# A helical minibinder on a surface of strands and loops

The surface we are looking at belongs to a carboxypeptidase regulatory-like domain-containing protein from the Terrabacteria group. It combines short stretches of strand with loops rich in proline and glycine, and the binder, 65 residues long, covered it with two helices.

The target sequence: MKRIFTAIAVTLAIAACGSQPAAPAGTGIQGVVQSGPTCPVERINSPCPPHPLAATIVVRDAGGHEVARTHSGADGHFKLDVAPGTYTVVGLTIGSGMLPRPIPTTATVTAGSYTTVTVEYDSGIR

The starting binder: DPLIDYLIRSNIYLIRLIREIRDFLRRNAHSEDAREERREARFQLRGYRTALRQSTQALIQALNA

Predicted starting complex, target first:
Amino acid sequence: MKRIFTAIAVTLAIAACGSQPAAPAGTGIQGVVQSGPTCPVERINSPCPPHPLAATIVVRDAGGHEVARTHSGADGHFKLDVAPGTYTVVGLTIGSGMLPRPIPTTATVTAGSYTTVTVEYDSGIR
Amino acid sequence: DPLIDYLIRSNIYLIRLIREIRDFLRRNAHSEDAREERREARFQLRGYRTALRQSTQALIQALNA
């Protein structure tokens, strides 16, 4: 007879306590990570598109708790599964006072789809 | 040429970022308080180096077209 409650039950109030397991199929957040602006002045024939960025992306719930993280590739793309809800999505900083600086954004996730967001870093170029 | 202008600006931006990240890593090489930031900086540095190689190759091709 085994009682796994003793060691594990308290570890996670997450899905276990909520009685909510993993995200439903096809449910989460996707998008691109980018840093911008890439030049001080944009012109009609000389655009300054944001630059894609490989970074670690963190997803936090309404209480500020991290519920998931992932990496973007060199092309900036990322995709991760999370349960329905409203989240703050933000890249990790590489140092206080350092540029590029992460900017948080909000994502609302509904079952059966991936909400697309753009995760921004401020390059500091003015 | 807009493509060439963009690629030159991208290269200048990436070179500056790579230099700044390397300087941060050097200054904070032994700081316990910066351990997580160094890990992220090294990860981002690999991405920027890859992007710089790709942007440089695209620039060379655009100049030879």

Nobody measured binding here: every structure and outcome was computed.

At the start, helix 1 ran from the target's loop around P49 toward its loop around G95. Helix 2 crossed the target's L53 to T56 and also reached I94. Each variant carried mutations in the binder and was compared with the baseline, the best design up to that point.

## The T56 strand and the G95 loop

We begin with E40→V and F43→Q in helix 2, which together decreased predicted affinity sharply. E40 had hydrogen-bonded to the side chain and backbone of the target's T56 while lying against L92 and I94. F43 had covered the target's A54, A55 and H71. The variant could not be placed reliably, and it did not separate the two mutations' effects.

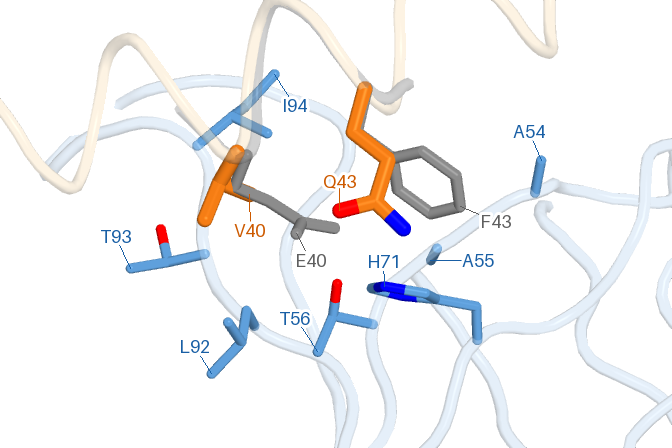
E40→V and F43→Q overlaid on the earlier pose, with old side chains gray, new ones orange, and target residues including T56 and H71 blue. Each close-up shows one of several predicted models, with close polar atoms joined by dashes; the text goes by what most predictions agree on, which may be fewer bonds.

F24→Y, in helix 1, increased predicted affinity. Tyrosine lay against the target's G95 and M98 just as phenylalanine had, while the binder's E40 lost contact with I94. A hydroxyl may suit a partly exposed position beside a loop, but no new hydrogen bond appeared to explain the gain. Y24 joined the baseline.

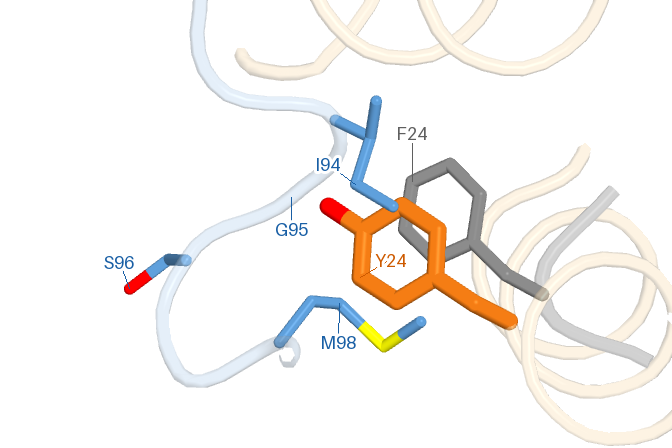
F24→Y beside the target's G95 and M98.

The helix 2 pair E37→R and A51→S was expected to hurt. E37 had touched the target's T93 and G95 and hydrogen-bonded to the backbone of S96. Arginine touched I94 and G95 but lacked that bond, a plausible cost of trading an acceptor for a donor. Binder position 51 only grazed the target, at H51 before and also at A74 afterward.

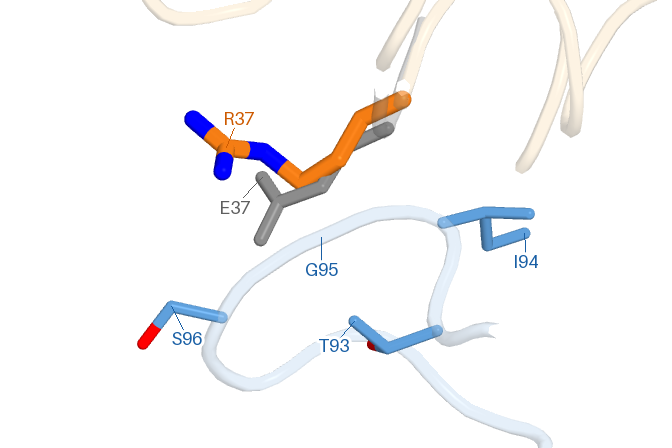
E37→R along the target's loop from T93 to S96.

Predicted affinity decreased steeply with L14→M in helix 1 and F43→I in helix 2. In the baseline, L14 merely brushed the target's H51, whereas F43 rested on A54, A55 and H71. That made position 43 the likelier cause, though no dependable complex emerged to inspect.

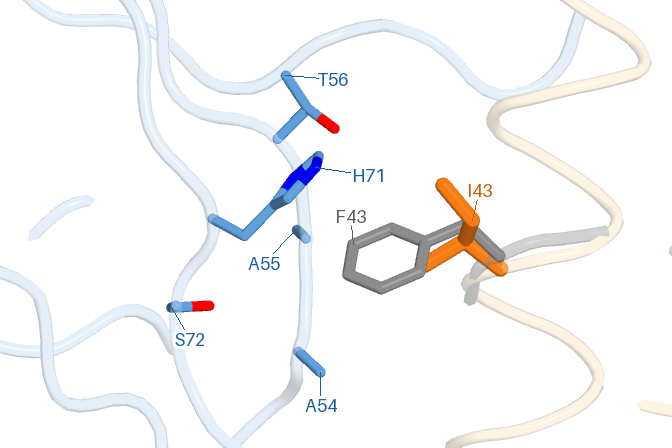
F43→I superimposed on the earlier pose, near the target's A54, A55 and H71.

With E20→Y in helix 1, predicted affinity stayed about level. Glutamate had hardly reached the target's M98, while tyrosine lay against M98 and L99 and hydrogen-bonded to the L99 backbone. Elsewhere, the binder's Y13 traded the target's S123 for T38, L17 left P100, and Y24 left G95. Gains and losses may have cancelled, and the baseline stood.

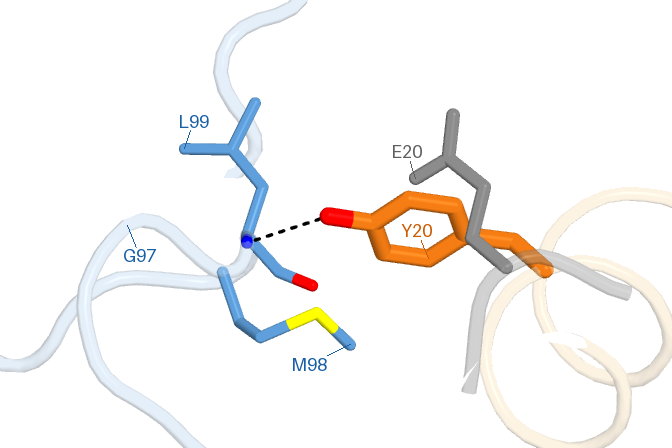
E20→Y next to the target's M98 and L99.

F43→I alone was expected to hurt badly. With the ring gone from the target's A54, A55 and H71, the binder had no convincing placement, so L14→M was not needed for a large loss. Isoleucine is hydrophobic too, which suggests that this patch favored the broad, flat shape of phenylalanine.

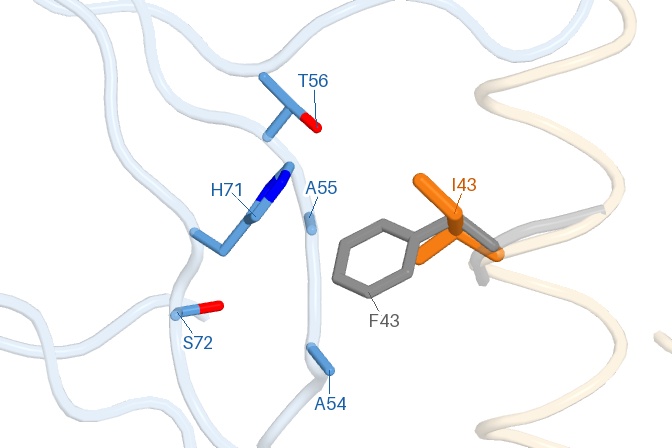
F43→I laid onto the earlier pose, facing the target's A54, A55 and H71.

On its own, E37→R brought a large decrease in predicted affinity. Arginine again exchanged the target's T93 for I94 and lost the bond to S96. The binder's Y24 gained a hydrogen bond to the I94 backbone, but its Q44 lost one to the target's Y121. The earlier pair had fared less badly, so A51→S may have softened the damage, although its faint contacts did not show how.

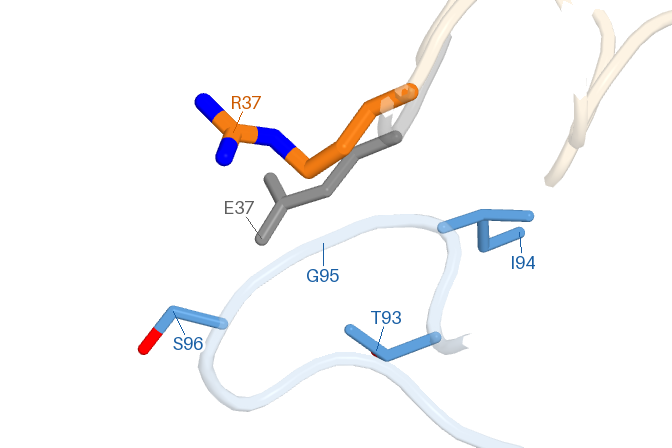
E37→R with the target's T93, I94, G95 and S96.

## The loop at L99 and P100

Together, L17→V and E20→M in helix 1 increased predicted affinity. The smaller valine kept leucine's contact with the target's P100, and methionine settled against L99, where glutamate had only skimmed M98. The binder's R16 now reached the target's I125, Y24 reached I94, and Y13 traded S123 for T38.

A flexible, nonpolar side chain plausibly suited this hydrophobic loop better than a charge. Still, tyrosine had reached L99 without benefit, and neither new mutation was tried alone, so the credit belongs to the pair. Both were carried forward with Y24.

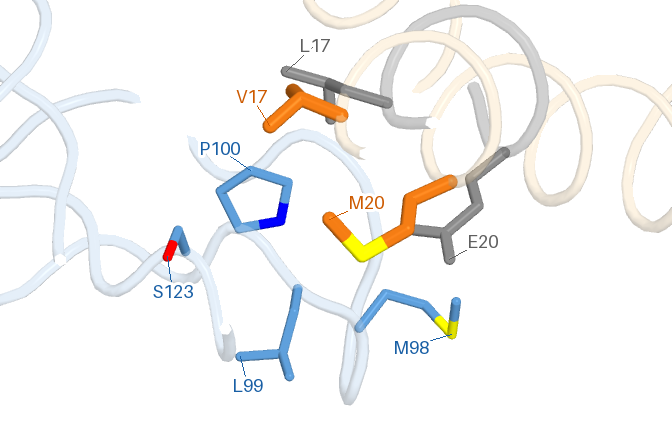
L17→V and E20→M by the target's M98, L99 and P100.

## The surface between T56, H71 and I94

Back on helix 2, E40→R with A41→S decreased predicted affinity greatly. E40 had bonded to the target's T56, and A41 had sat against I94. The variant found no well-defined position. Either reversing the charge or putting a hydroxyl against a hydrophobic side chain could have been responsible.

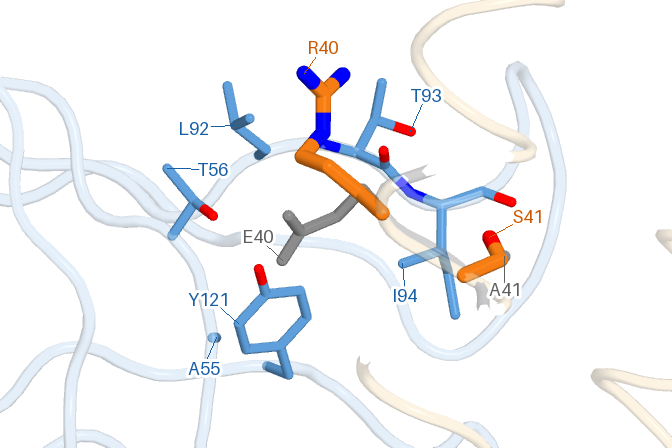
E40→R and A41→S overlaid on the earlier pose, near the target's T56 and I94.

Combining Y6→R in helix 1 with E40→V was expected to hurt severely. Y6 had rested on the target's P49, a common pairing of aromatic ring and proline, and valine's side chain could not reproduce glutamate's bonds to T56. The modelled complex was too uncertain to show which loss mattered more.

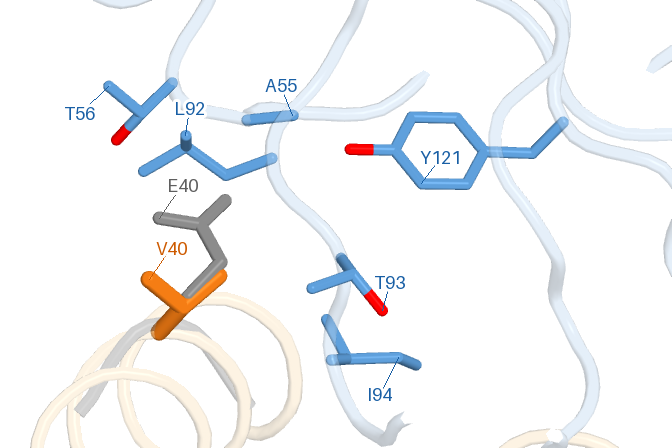
E40→V placed on the earlier pose, among the target's T56, L92 and I94.

A41→V decreased predicted affinity by a wide margin. Alanine's methyl group had met the target's I94, and with valine no reliable arrangement was found. We can infer a tight fit here, with little room for a branched side chain. Valine's weaker preference for helices may also have contributed.

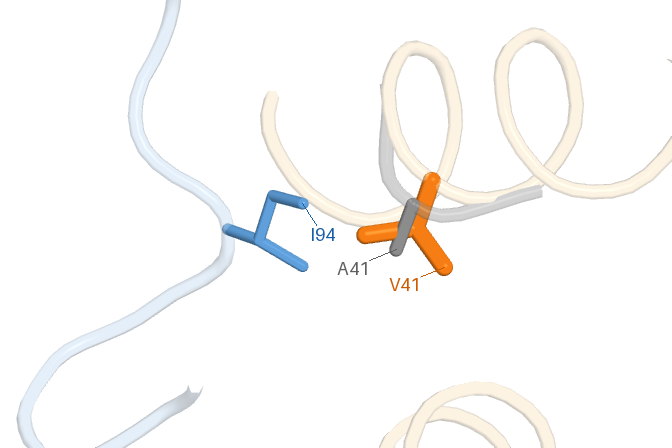
A41→V opposite the target's I94.

For F43→R, the decrease in predicted affinity was large. A long, charged side chain replaced the ring on the target's A54, A55 and H71, and the binder's position became uncertain. The small nonpolar alanines presumably offered little to compensate for covering a charge. As with isoleucine, the result pointed to a preference for the ring.

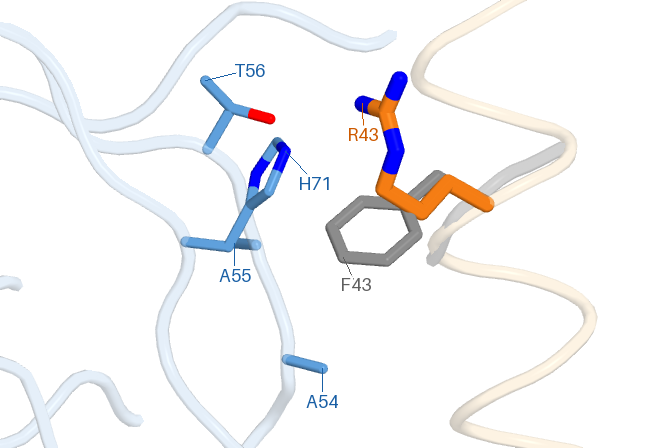
F43→R superimposed on the earlier pose, by the target's A54, A55 and H71.

The variant carrying R16→F in helix 1 and E40→Y was expected to hurt a great deal. R16 had leaned on the target's I125, and E40 had bonded to T56. No trustworthy complex remained. Tyrosine can form hydrogen bonds, but probably not in glutamate's geometry, and the share owed to R16→F was unknown.

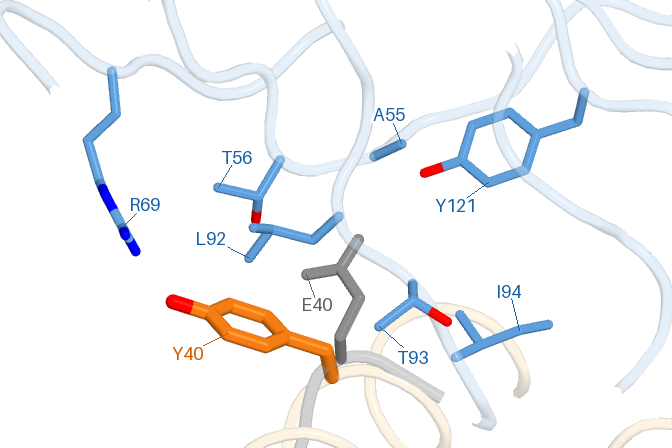
E40→Y laid onto the earlier pose, with the target's T56, L92 and I94.

Predicted affinity decreased strongly after Q44→I in helix 2. Glutamine had touched the target's A55 and I94 and hydrogen-bonded to Y121. Isoleucine touched L53, A55 and Y121 without that bond. The binder's Y48 also gained the target's H51, while V17 lost P100. Nonpolar contact apparently could not replace an amide partner for the Y121 hydroxyl.

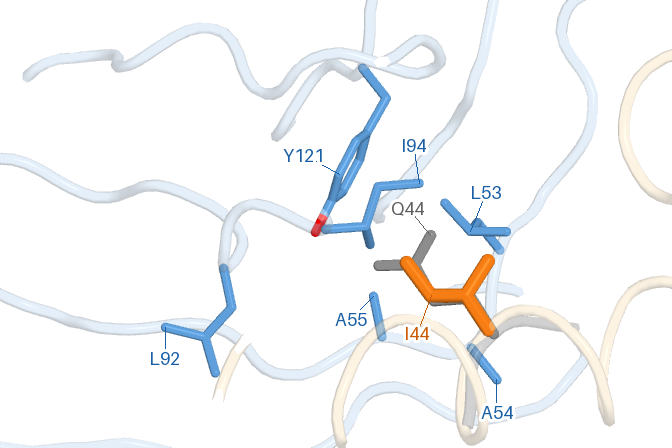
Q44→I among the target's L53, A55, I94 and Y121.

## Around H51, S96 and the strands

L14→Q and E37→Q, one in each helix, left predicted affinity essentially unchanged. Q14 kept leucine's contact with the target's H51 and added a hydrogen bond to it. Q37 stayed against T93 and G95 and bonded to the S96 backbone, which E37 no longer did in this baseline. New hydrogen bonds may only repay the cost of taking polar groups out of water. The pair was not kept.

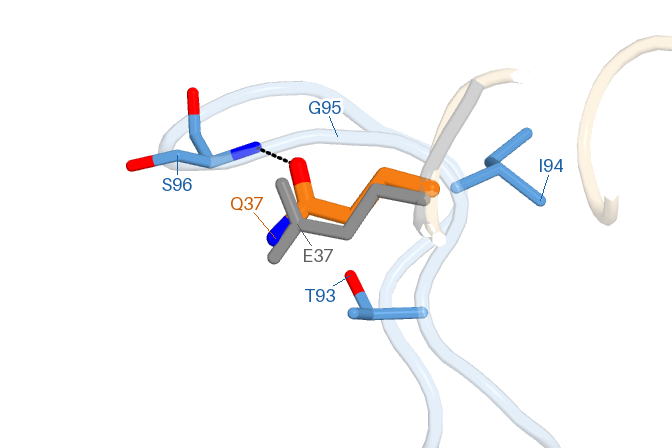
E37→Q beside the target's T93, G95 and S96.

E40→F was expected to hurt considerably. Phenylalanine might have lain against the target's L92 and I94, as glutamate had, but it could not bond to T56, and the binder had no clear placement. This variant isolated position 40, suggesting that the lost bonds, the added bulk, or both were costly.

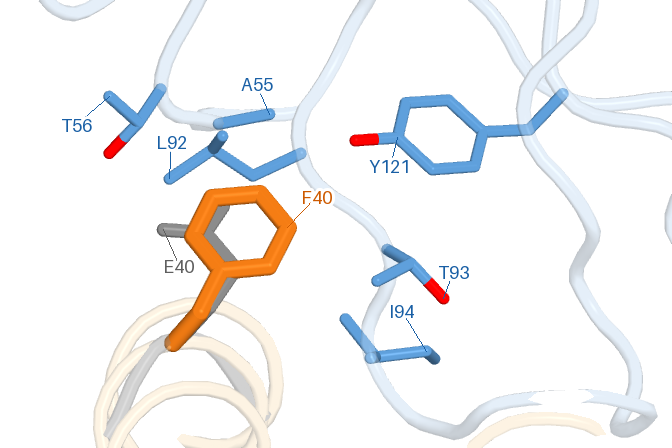
E40→F overlaid on the earlier pose, near the target's T56, L92 and I94.

A turn earlier in helix 2, E36→Y sharply decreased predicted affinity. E36 had formed a salt bridge with the target's R69 in the starting design but scarcely reached it in the baseline. The variant could not be positioned with any certainty. So faint a contact did not explain the loss, though longer-range attraction between the charges may have mattered.

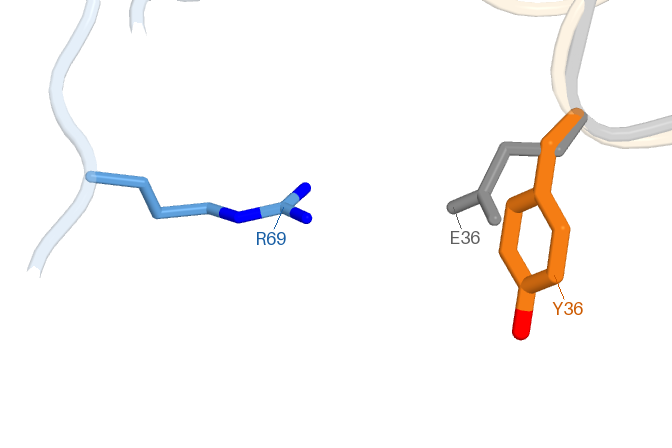
E36→Y placed on the earlier pose, with the target's R69.

## Along helix 1, from the T38 loop to M98

Pairing R9→I with the reversal Y24→F decreased predicted affinity. R9 had touched the target's S46 and hydrogen-bonded to the P47 backbone. Isoleucine touched T38, C39 and S46 but made no such bond. F24 kept tyrosine's contacts with I94, G95 and M98. The result agreed with the earlier preference for tyrosine, though either mutation could have contributed.

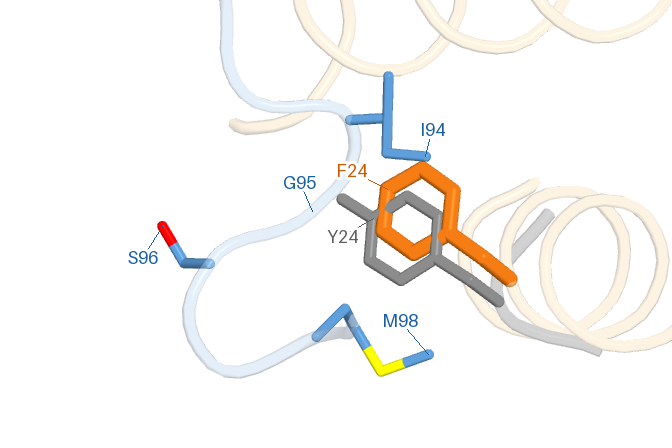
Y24→F against the target's I94, G95 and M98.

Y13→W was expected to hurt. Tyrosine had hydrogen-bonded to the target's S35 while lying against T38, H51 and I125. Tryptophan kept those neighbors, added S123 and bonded to the P37 backbone, but only touched S35. The particular bond to S35, or the smaller ring's fit, seemed worth more than the extra contact.

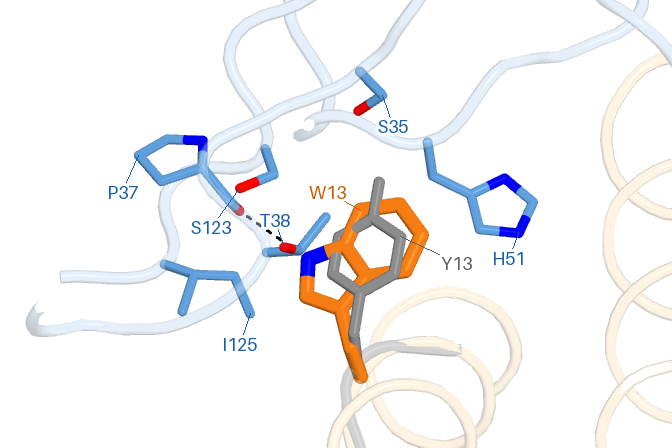
Y13→W surrounded by the target's S35, P37, T38 and H51.

## The interface as a whole

The best design overall carried L17→V, E20→M and F24→Y. Its predicted affinity was far higher than that of the starting binder, and its interface was modelled with confidence.

Its sequence: DPLIDYLIRSNIYLIRVIRMIRDYLRRNAHSEDAREERREARFQLRGYRTALRQSTQALIQALNA

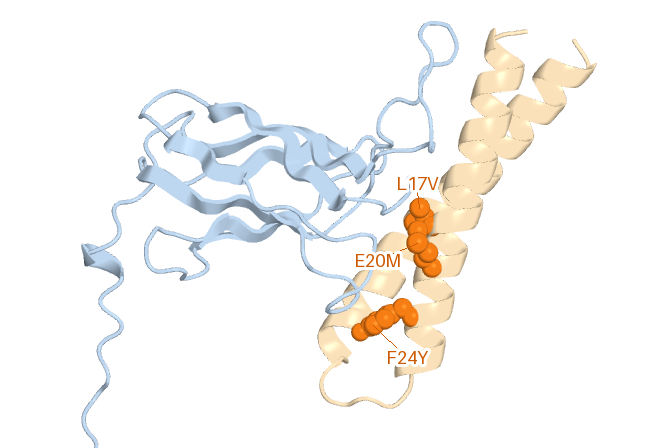
The final complex, with the target pale blue, the binder pale orange, and the changed side chains V17, M20 and Y24 as orange spheres.

So what did this target want? On helix 2, the predictions favored glutamate at 40 to bond with the target's T56, a small alanine at 41 against I94, a flat phenylalanine at 43 over A54, A55 and H71, and glutamine at 44 to bond with Y121. These positions appeared to carry the interface, since every variant that altered one had much lower predicted affinity. Glutamate was also preferred to tyrosine at 36 and to arginine at 37, where glutamine was tolerated alongside Q14.

On helix 1, the predictions favored tyrosine at 13 for the target's S35, tyrosine at 24 beside the G95 loop, and valine at 17 together with methionine at 20 against P100 and L99. They argued against replacing hydrogen-bonding side chains with nonpolar ones on helix 2, crowding position 41, or assuming that more contact alone makes a better design.